# Edits to a minibinder against arginine kinase Scy p 2.0101

The target is the C-terminal phosphagen kinase domain of arginine kinase Scy p 2.0101, from the mud crab Scylla paramamosain. Its binding site is built mainly from loops and short helical stretches, with nonpolar side chains bordered by polar and charged ones.

Target sequence: FVISTRVRCGRSMEGYPFNPCLTEAQYKEMESKVSSTLSNLEGELKGTYYPLTGMTKDVQQKLIDDHFLFKEGDRFLQAANACRYWPTGRGIYHNDNKTFLVWCNEEDHLRIISMQMGGDLGQVYRRLVSAVNEIEKRVPFSHHDRLGFLTFCPTNLGTTVRASVHIKLPKLAANREKLEEVAGKYSLQVRGTRGEHTEAEGGVYDISNKRRMGLTEFQAVKEMQDGILELIKIEKEM

Starting binder, 64 residues: QIEELRRNKRNFKRWWRRNFRRMEEEMNGGLSDEQDREVEEVVQIVSDYIDRETDKSMRELERQ

A model of the two together, with the target as the first chain:
Amino acid sequence: FVISTRVRCGRSMEGYPFNPCLTEAQYKEMESKVSSTLSNLEGELKGTYYPLTGMTKDVQQKLIDDHFLFKEGDRFLQAANACRYWPTGRGIYHNDNKTFLVWCNEEDHLRIISMQMGGDLGQVYRRLVSAVNEIEKRVPFSHHDRLGFLTFCPTNLGTTVRASVHIKLPKLAANREKLEEVAGKYSLQVRGTRGEHTEAEGGVYDISNKRRMGLTEFQAVKEMQDGILELIKIEKEM
Amino acid sequence: QIEELRRNKRNFKRWWRRNFRRMEEEMNGGLSDEQDREVEEVVQIVSDYIDRETDKSMRELERQ
């Protein structure tokens, strides 16, 4: 039923303002620290850093094909004045196995992503936690006693964690009321292939956690996992 | 450059407050008086953080 699983978080580097308030020198300094830190990752996290500045066509196409390349200037970022000096200080890291991805200065200072095909949310989450812990050894994160990790994007404030799955639920797709009822019970957001609450093509949905405040990262992921398992159970019984 | 940073800071705090408040209103179906106070506390904390970090950068530029 689960086609793919992704867990991501956002982090801000301590001592640097959010993107709209960075100098060009700060973008460069941050990228240097991030790329140096990521070059120290070992084991399953070992990979390659690709700066956007001077990126060759071949590398660009490879990253596009893998869905790893982010683009300049979506409306949200432009409205925040977050695209200054583009592409300075921006880059992408992924591990050799393509299950771990880091975006540098796309939206947050760091967007850290763990993903894989299939539904093993626990493995995906554990990889993310391992990566975040290793990065934090060299890159202190901005943290507030009440708010948790501070982020550029208001949607990430709190745990900053978003877990999502692409899941095929053809029978529940024919019964949207039941799908929404169960999703609501576990505080899940249900989106079709083109948006929130739209009809899903082929019964495939993007389902993600809504809660970001008043719970831990683990609790958010656990609630997500429990909700997905319940949906699968119901789908099998229909 | 310092003038630009000062302007960017002010505009960004406004942008952040607007988007965070909208998000909380949509999630809660509106805000009670208590929820409104909590949202404004969060906005103030983030605004103070934005000021602090940007002001550090401006002070460094002044020393150059």

The binder meets the target through two helices, with positions 5 to 24 on the first and 33 to 57 on the second. Each round edits the incumbent, the best design so far. All structures and outcomes are computational predictions, untested by experiment.

## Round 1: M23S

The M23S variant is predicted to bind as strongly as the incumbent. Binder M23 rests against target P154, T155 and R212, whereas serine hydrogen-bonds to R212. The polar contact may offset the lost packing. The edit is not kept.

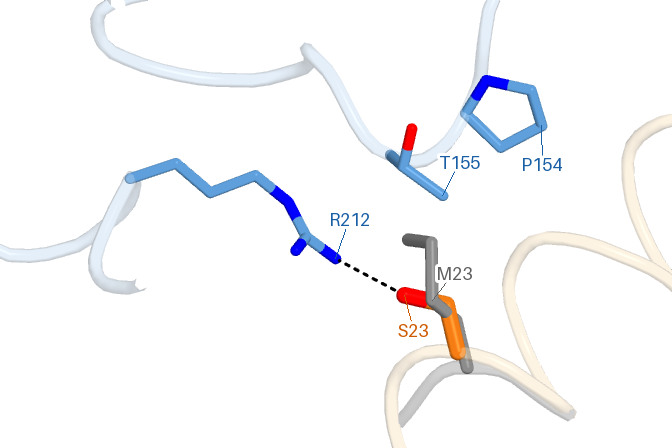
M23S beside target P154, T155 and R212, with the old side chain gray, the new one orange and target residues blue. Here and below, any dashes link polar atoms that lie close in one sampled model; the text follows the consensus of the predictions, so the two can differ.

## Round 2: W15F+S57I

The W15F+S57I variant probably binds about equally well, according to the prediction. The smaller ring at 15 retains target F76, A79 and A80 but no longer reaches F152 or P154. Isoleucine at 57 replaces a hydrogen bond to target Q26 with packing against P17 and Q26. Neither edit is kept.

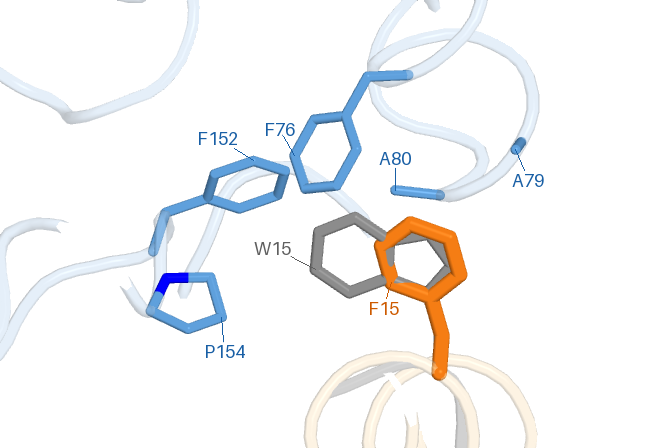
W15F with target F76, A79, A80, F152 and P154.

## Round 3: F12Y+Y49H+E53R

Modelled binding after F12Y+Y49H+E53R is on par with the incumbent's. Tyrosine at 12 keeps target F18, P20 and F152 and adds a hydrogen bond to the F152 backbone. Histidine at 49 holds target F18 and L150 but loses S142. Position 53, which lay against target P17, now also reaches G15 and Y16 and forms a salt bridge with E14. The incumbent stays.

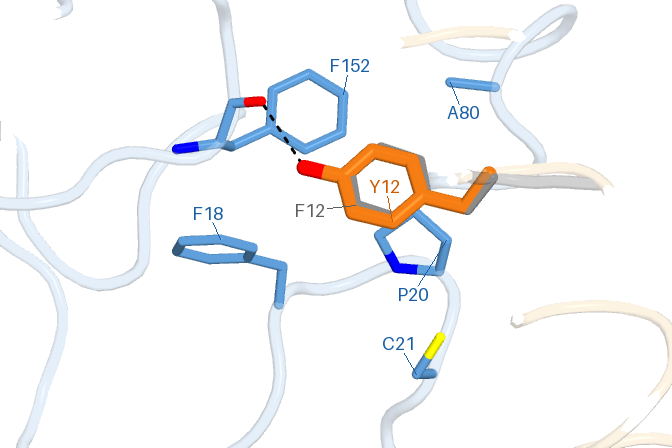
F12Y with target F18, P20 and F152.

## Round 4: F12Y+E53R

For F12Y+E53R, predicted affinity stays level. The hydrogen bond to target F152 and the salt bridge to E14 both recur, so these added polar contacts bring no net benefit even with binder Y49 intact. The starting design remains the incumbent.

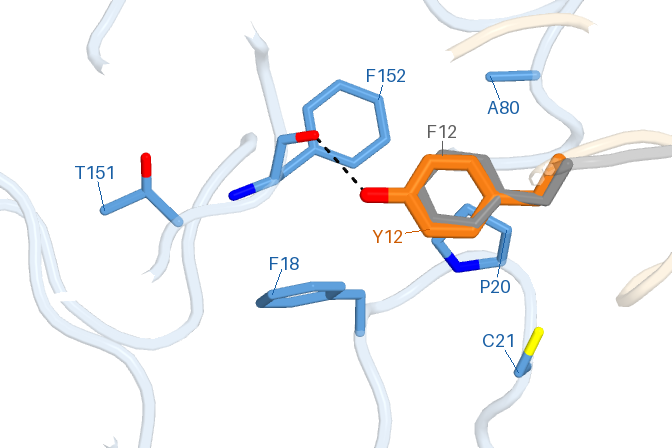
F12Y with target F18, P20, T151 and F152.

## Round 5: F12A

In the model, the F12A variant binds more strongly than the incumbent. Phenylalanine touches target F18, P20 and F152, while alanine reaches only P20, and binder W15 loses target A79. Reduced contact does not explain the gain, although the rigid ring may fit awkwardly between these loops. F12A is carried forward.

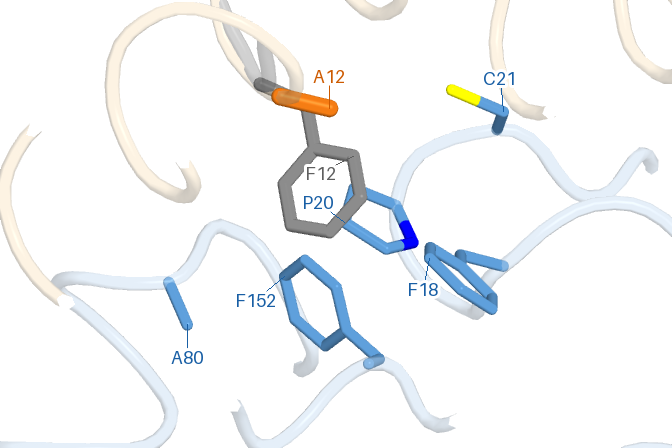
F12A with target F18, P20 and F152.

## Round 6: W16Q+M23G

The computed W16Q+M23G complex is probably less tight than the incumbent's. Binder W16 covers target F152, P154 and L157 and hydrogen-bonds to the T151 and F152 backbone; glutamine only grazes this patch. Glycine at 23 gives up target P154 and T155 and scarcely reaches R212. Lost nonpolar burial or glycine's poor helix propensity could be responsible. Both edits are dropped.

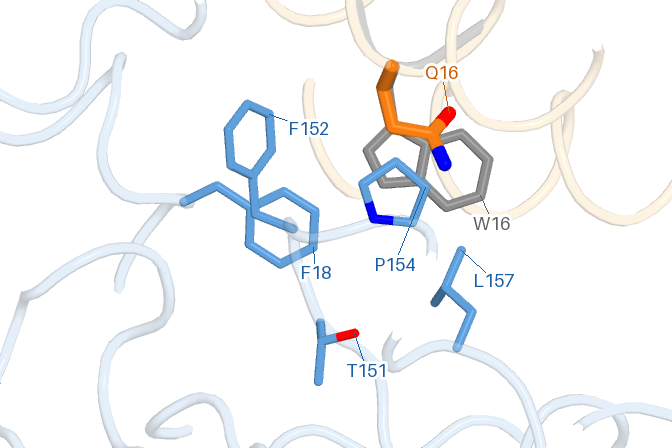
W16Q with target T151, F152, P154 and L157.

## Round 7: W16I+M23W+V46L

The W16I+M23W+V46L variant is expected to bind as strongly as the incumbent. Isoleucine at 16 retains only target F152, and tryptophan at 23 keeps methionine's partners. Leucine at 46 settles against target F18, L147 and L157, where valine made little contact, perhaps compensating for the loss at 16. The incumbent is unchanged.

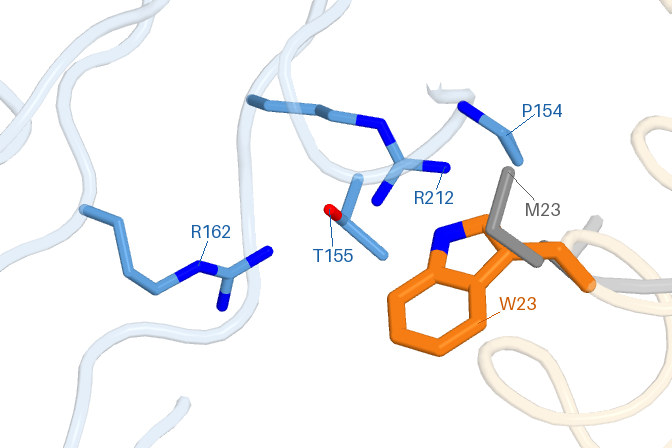
M23W with target P154, T155 and R212.

## Round 8: N8M+I45S+S57R

The N8M+I45S+S57R variant is predicted to bind far worse. In the incumbent, binder N8 hydrogen-bonds to target N81 and the P20 backbone, I45 lies against target H144 and L147, and S57 hydrogen-bonds to target Q26. The variant cannot be placed reliably, so its contacts are unknown and no single edit can be blamed. It is discarded.

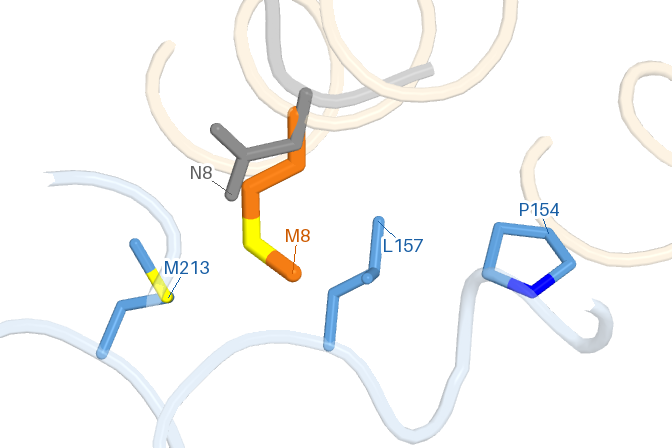
N8M, with the earlier binder superimposed on the variant's pose, near target P154, L157 and M213.

## Round 9: Y49H

Computed binding after Y49H is slightly better than the incumbent's. Histidine preserves packing with target F18 and L150 while giving up tyrosine's contact and hydrogen bond with S142. A smaller ring apparently suffices, though the contacts do not explain the gain. The edit, earlier part of a neutral combination, is carried forward alongside F12A.

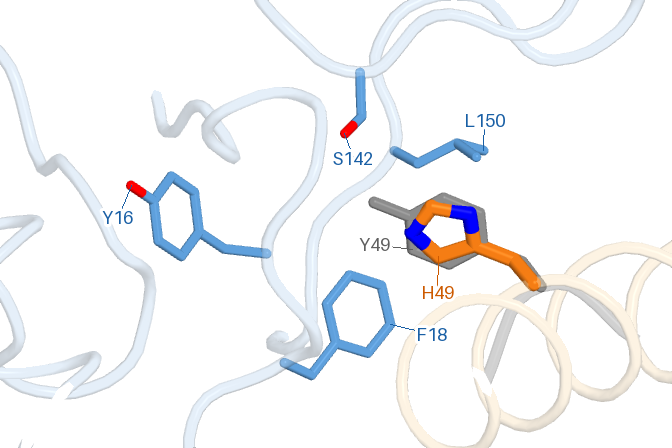
Y49H with target F18, S142 and L150.

## Round 10: F20Y+E41A

For F20Y+E41A, modelled affinity holds level. Either ring at 20 rests on target P154. Alanine at 41 gives up the salt bridge to target R146, but binder E38 pairs with that arginine instead. Neither edit is adopted in this round.

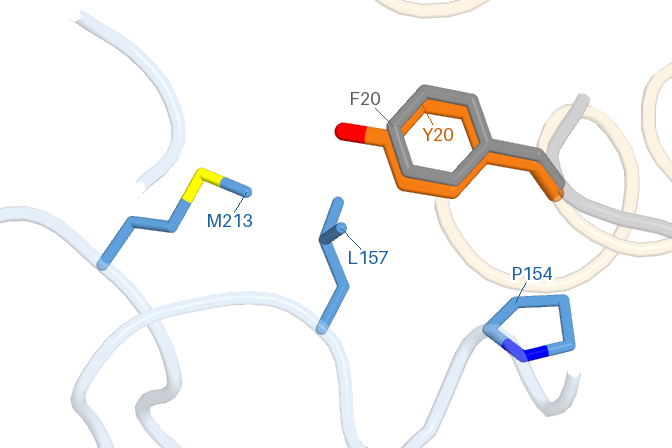
F20Y with target P154, L157 and M213.

## Round 11: W15Y+W16Y+T54Y

The prediction has W15Y+W16Y+T54Y binding less strongly than the incumbent. Tyrosine at 15 keeps target F152 and gains L77, but loses F76, A80 and P154. Tyrosine at 16 loses target L157 and the backbone hydrogen bonds, while position 54 still touches target C21. Thinner coverage of the nonpolar patch is a plausible cause, though the edits are not separated. All are dropped.

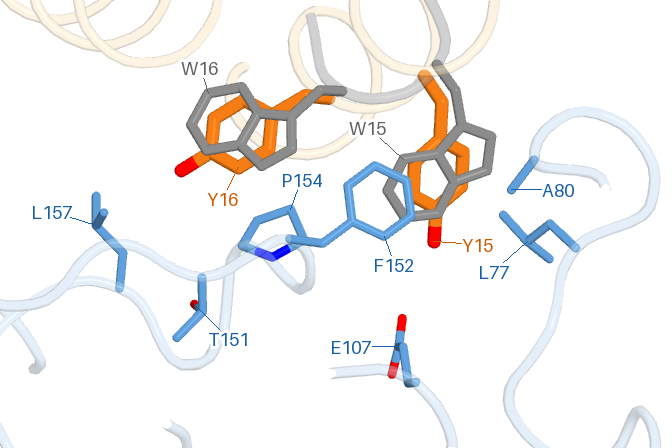
W15Y and W16Y with target L77, A80, F152, P154 and L157.

## Round 12: V42Y+S57A

The modelled V42Y+S57A complex is as tight as the incumbent's. Tyrosine extends the reach of position 42 from target L147 to R146 and M213, while alanine at 57 cannot hydrogen-bond to target Q26. These changes may cancel, or each may matter little. The incumbent stays.

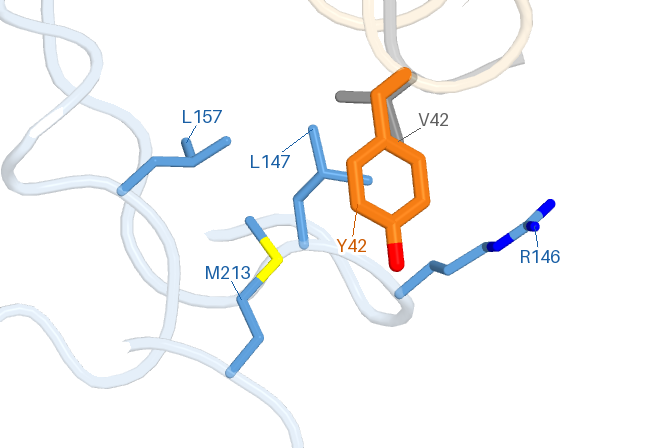
V42Y with target R146, L147 and M213.

## Round 13: N8M+W15F

The N8M+W15F variant is predicted to bind as strongly as the incumbent. Methionine at 8 exchanges asparagine's hydrogen bonds for packing against target C21 and R84. Phenylalanine at 15 loses target P154 and picks up A79. Tolerance of N8M here points toward I45S, S57R or the combination as the trouble in round 8. Neither edit is kept.

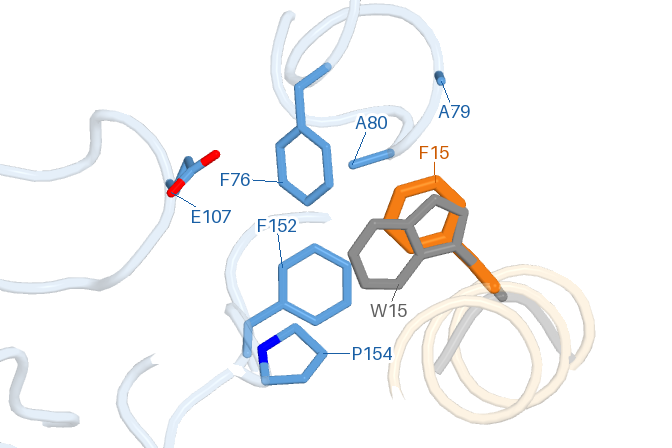
W15F with target F76, A79, A80, F152 and P154.

## Round 14: E41Q

The E41Q variant probably binds about equally well in the model. Glutamate forms a salt bridge with target R146, whereas neutral glutamine finds no lasting partner, which suggests that this charge pair contributes little. The edit is not kept.

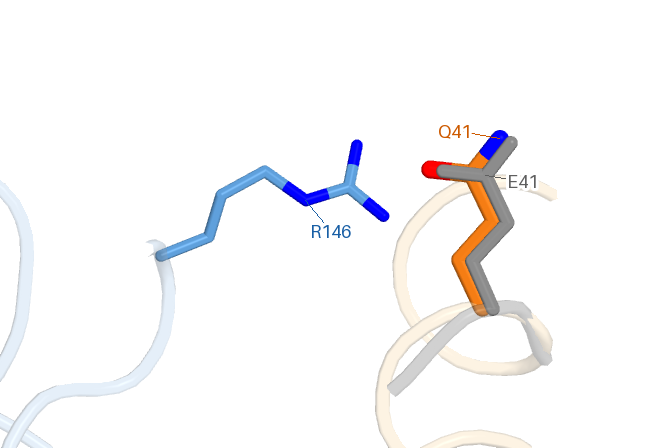
E41Q with target R146.

## Round 15: A12L+F20Y+K56R

Predicted binding after A12L+F20Y+K56R is slightly better than the incumbent's. Where alanine touches only target P20, leucine also reaches F18, C21 and F152, possibly filling the space more comfortably than an aromatic ring. Tyrosine at 20 adds target L157 to its P154 contact, and position 56 remains at the fringe of target G15. No edit is isolated, and all are carried forward.

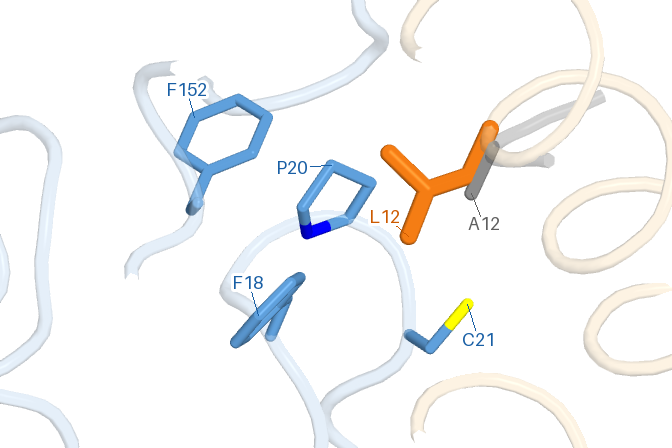
A12L with target F18, P20, C21 and F152.

## Round 16: D33E

For D33E, computed affinity stays level. Neither side chain makes a persistent contact with the target, and the charge is conserved, so little effect is to be expected. The incumbent stays.

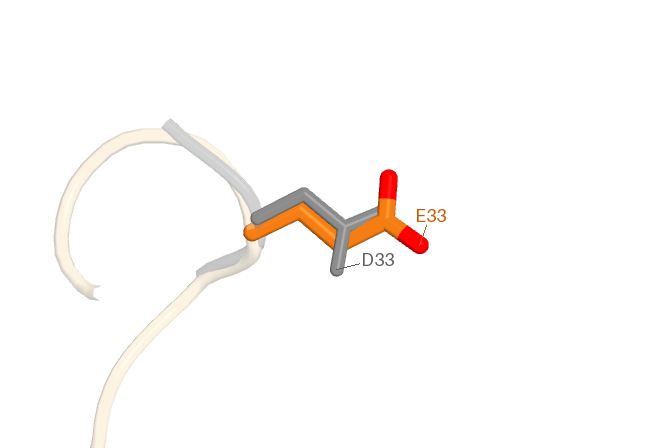
D33E, with no target residue near enough to draw.

## Round 17: E41A

It seems from the prediction that E41A binds about as strongly as the incumbent. The salt bridge to target R146 disappears, as do the contacts of binder M23 and E24 with target R212. These interactions appear dispensable. The edit is not adopted in this round.

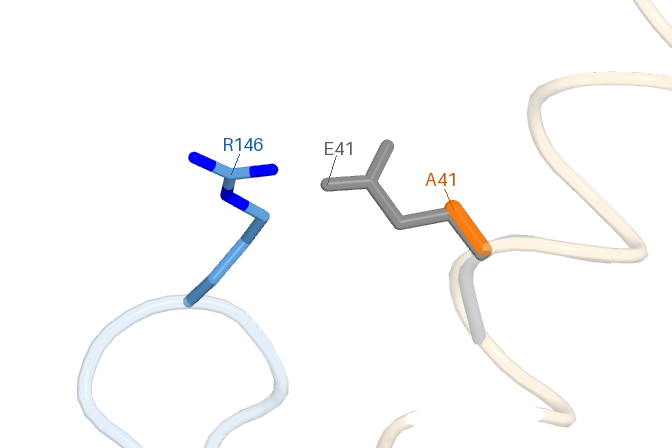
E41A with target R146.

## Round 18: W16F+E41A

The W16F+E41A complex is predicted to be slightly tighter than the incumbent's. Phenylalanine keeps target P154 and L157 without tryptophan's backbone hydrogen bonds, and alanine again releases target R146. Nearby, binder N11 and W15 gain hydrogen bonds to the backbone of target A79 and F76, respectively. Since E41A alone is neutral, the gain likely involves W16F, whose smaller ring may let the first helix seat better. Both edits are carried forward.

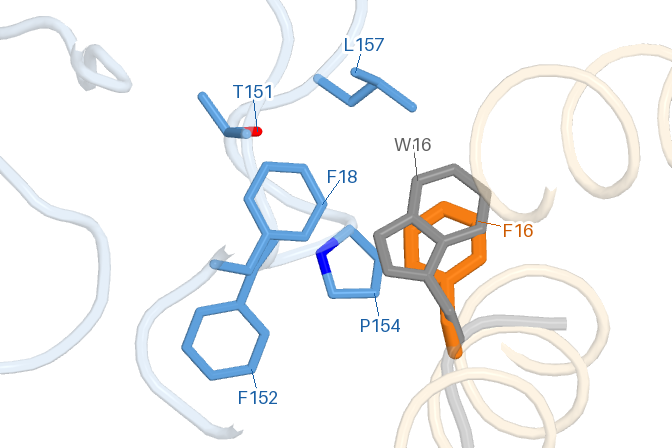
W16F with target T151, F152, P154 and L157.

## Round 19: L12V+T54F

The L12V+T54F variant is expected to bind less strongly than the incumbent. Valine keeps target P20 and F152 but loses F18 and C21, and the new hydrogen bonds from binder N11 and W15 vanish. Phenylalanine at 54 touches target C21, as threonine does. Valine's β-branching may suit the helix less than alanine or leucine, but an aromatic residue at 54 also features in round 11, so either edit could be responsible. Both are dropped.

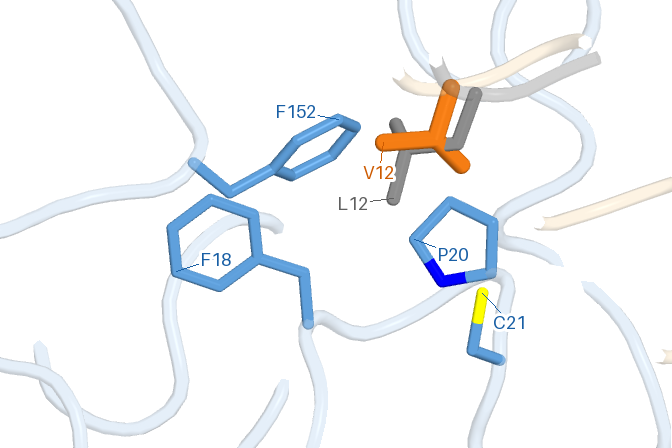
L12V with target F18, P20, C21 and F152.

## Final design: F12L+W16F+F20Y+E41A+Y49H+K56R

The best design in the series is the round 18 variant. It is predicted to bind far better than the start, and its interface is modelled with confidence.

Final sequence: QIEELRRNKRNLKRWFRRNYRRMEEEMNGGLSDEQDREVEAVVQIVSDHIDRETDRSMRELERQ

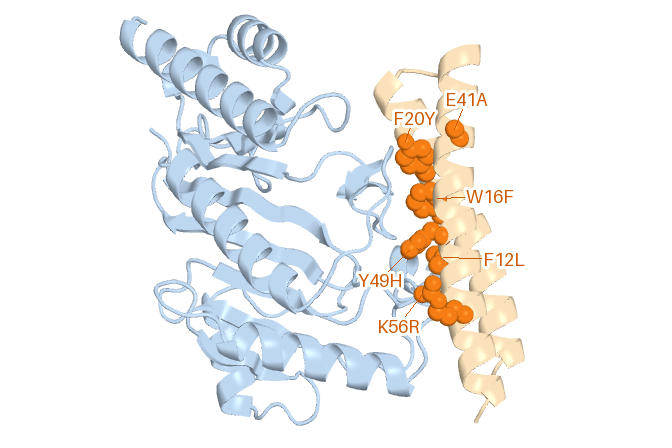
The final complex, with the target pale blue, the binder pale orange and side chains that differ from the start as orange spheres.

## What the target wants from a binder

The predictions favor well-fitted nonpolar packing over added bulk or charge pairs. On the first helix, position 12 faces target F18, P20, C21 and F152; alanine outranks phenylalanine there, and the best design has leucine. Position 15 suits tryptophan or phenylalanine against target F76, A79 and A80. Phenylalanine at 16 covers target P154 and L157, supported by an aromatic ring at 20. Position 23 is more permissive, accepting serine as well as methionine.

On the second helix, the favored design keeps V42 and I45 against target L147, and I50 against target F18. Histidine at 49 is slightly preferred to tyrosine beside target F18 and L150. Salt bridges from 41 to target R146, or from 53 to target E14, bring no evident predicted benefit.

The warnings all come from combined edits. The predictions disfavor glutamine at 16 with glycine at 23, though tentatively; tyrosines at 15, 16 and 54; and valine at 12 with phenylalanine at 54. Most of all, they disfavor serine at 45 with arginine at 57, tested alongside an otherwise tolerated methionine at 8.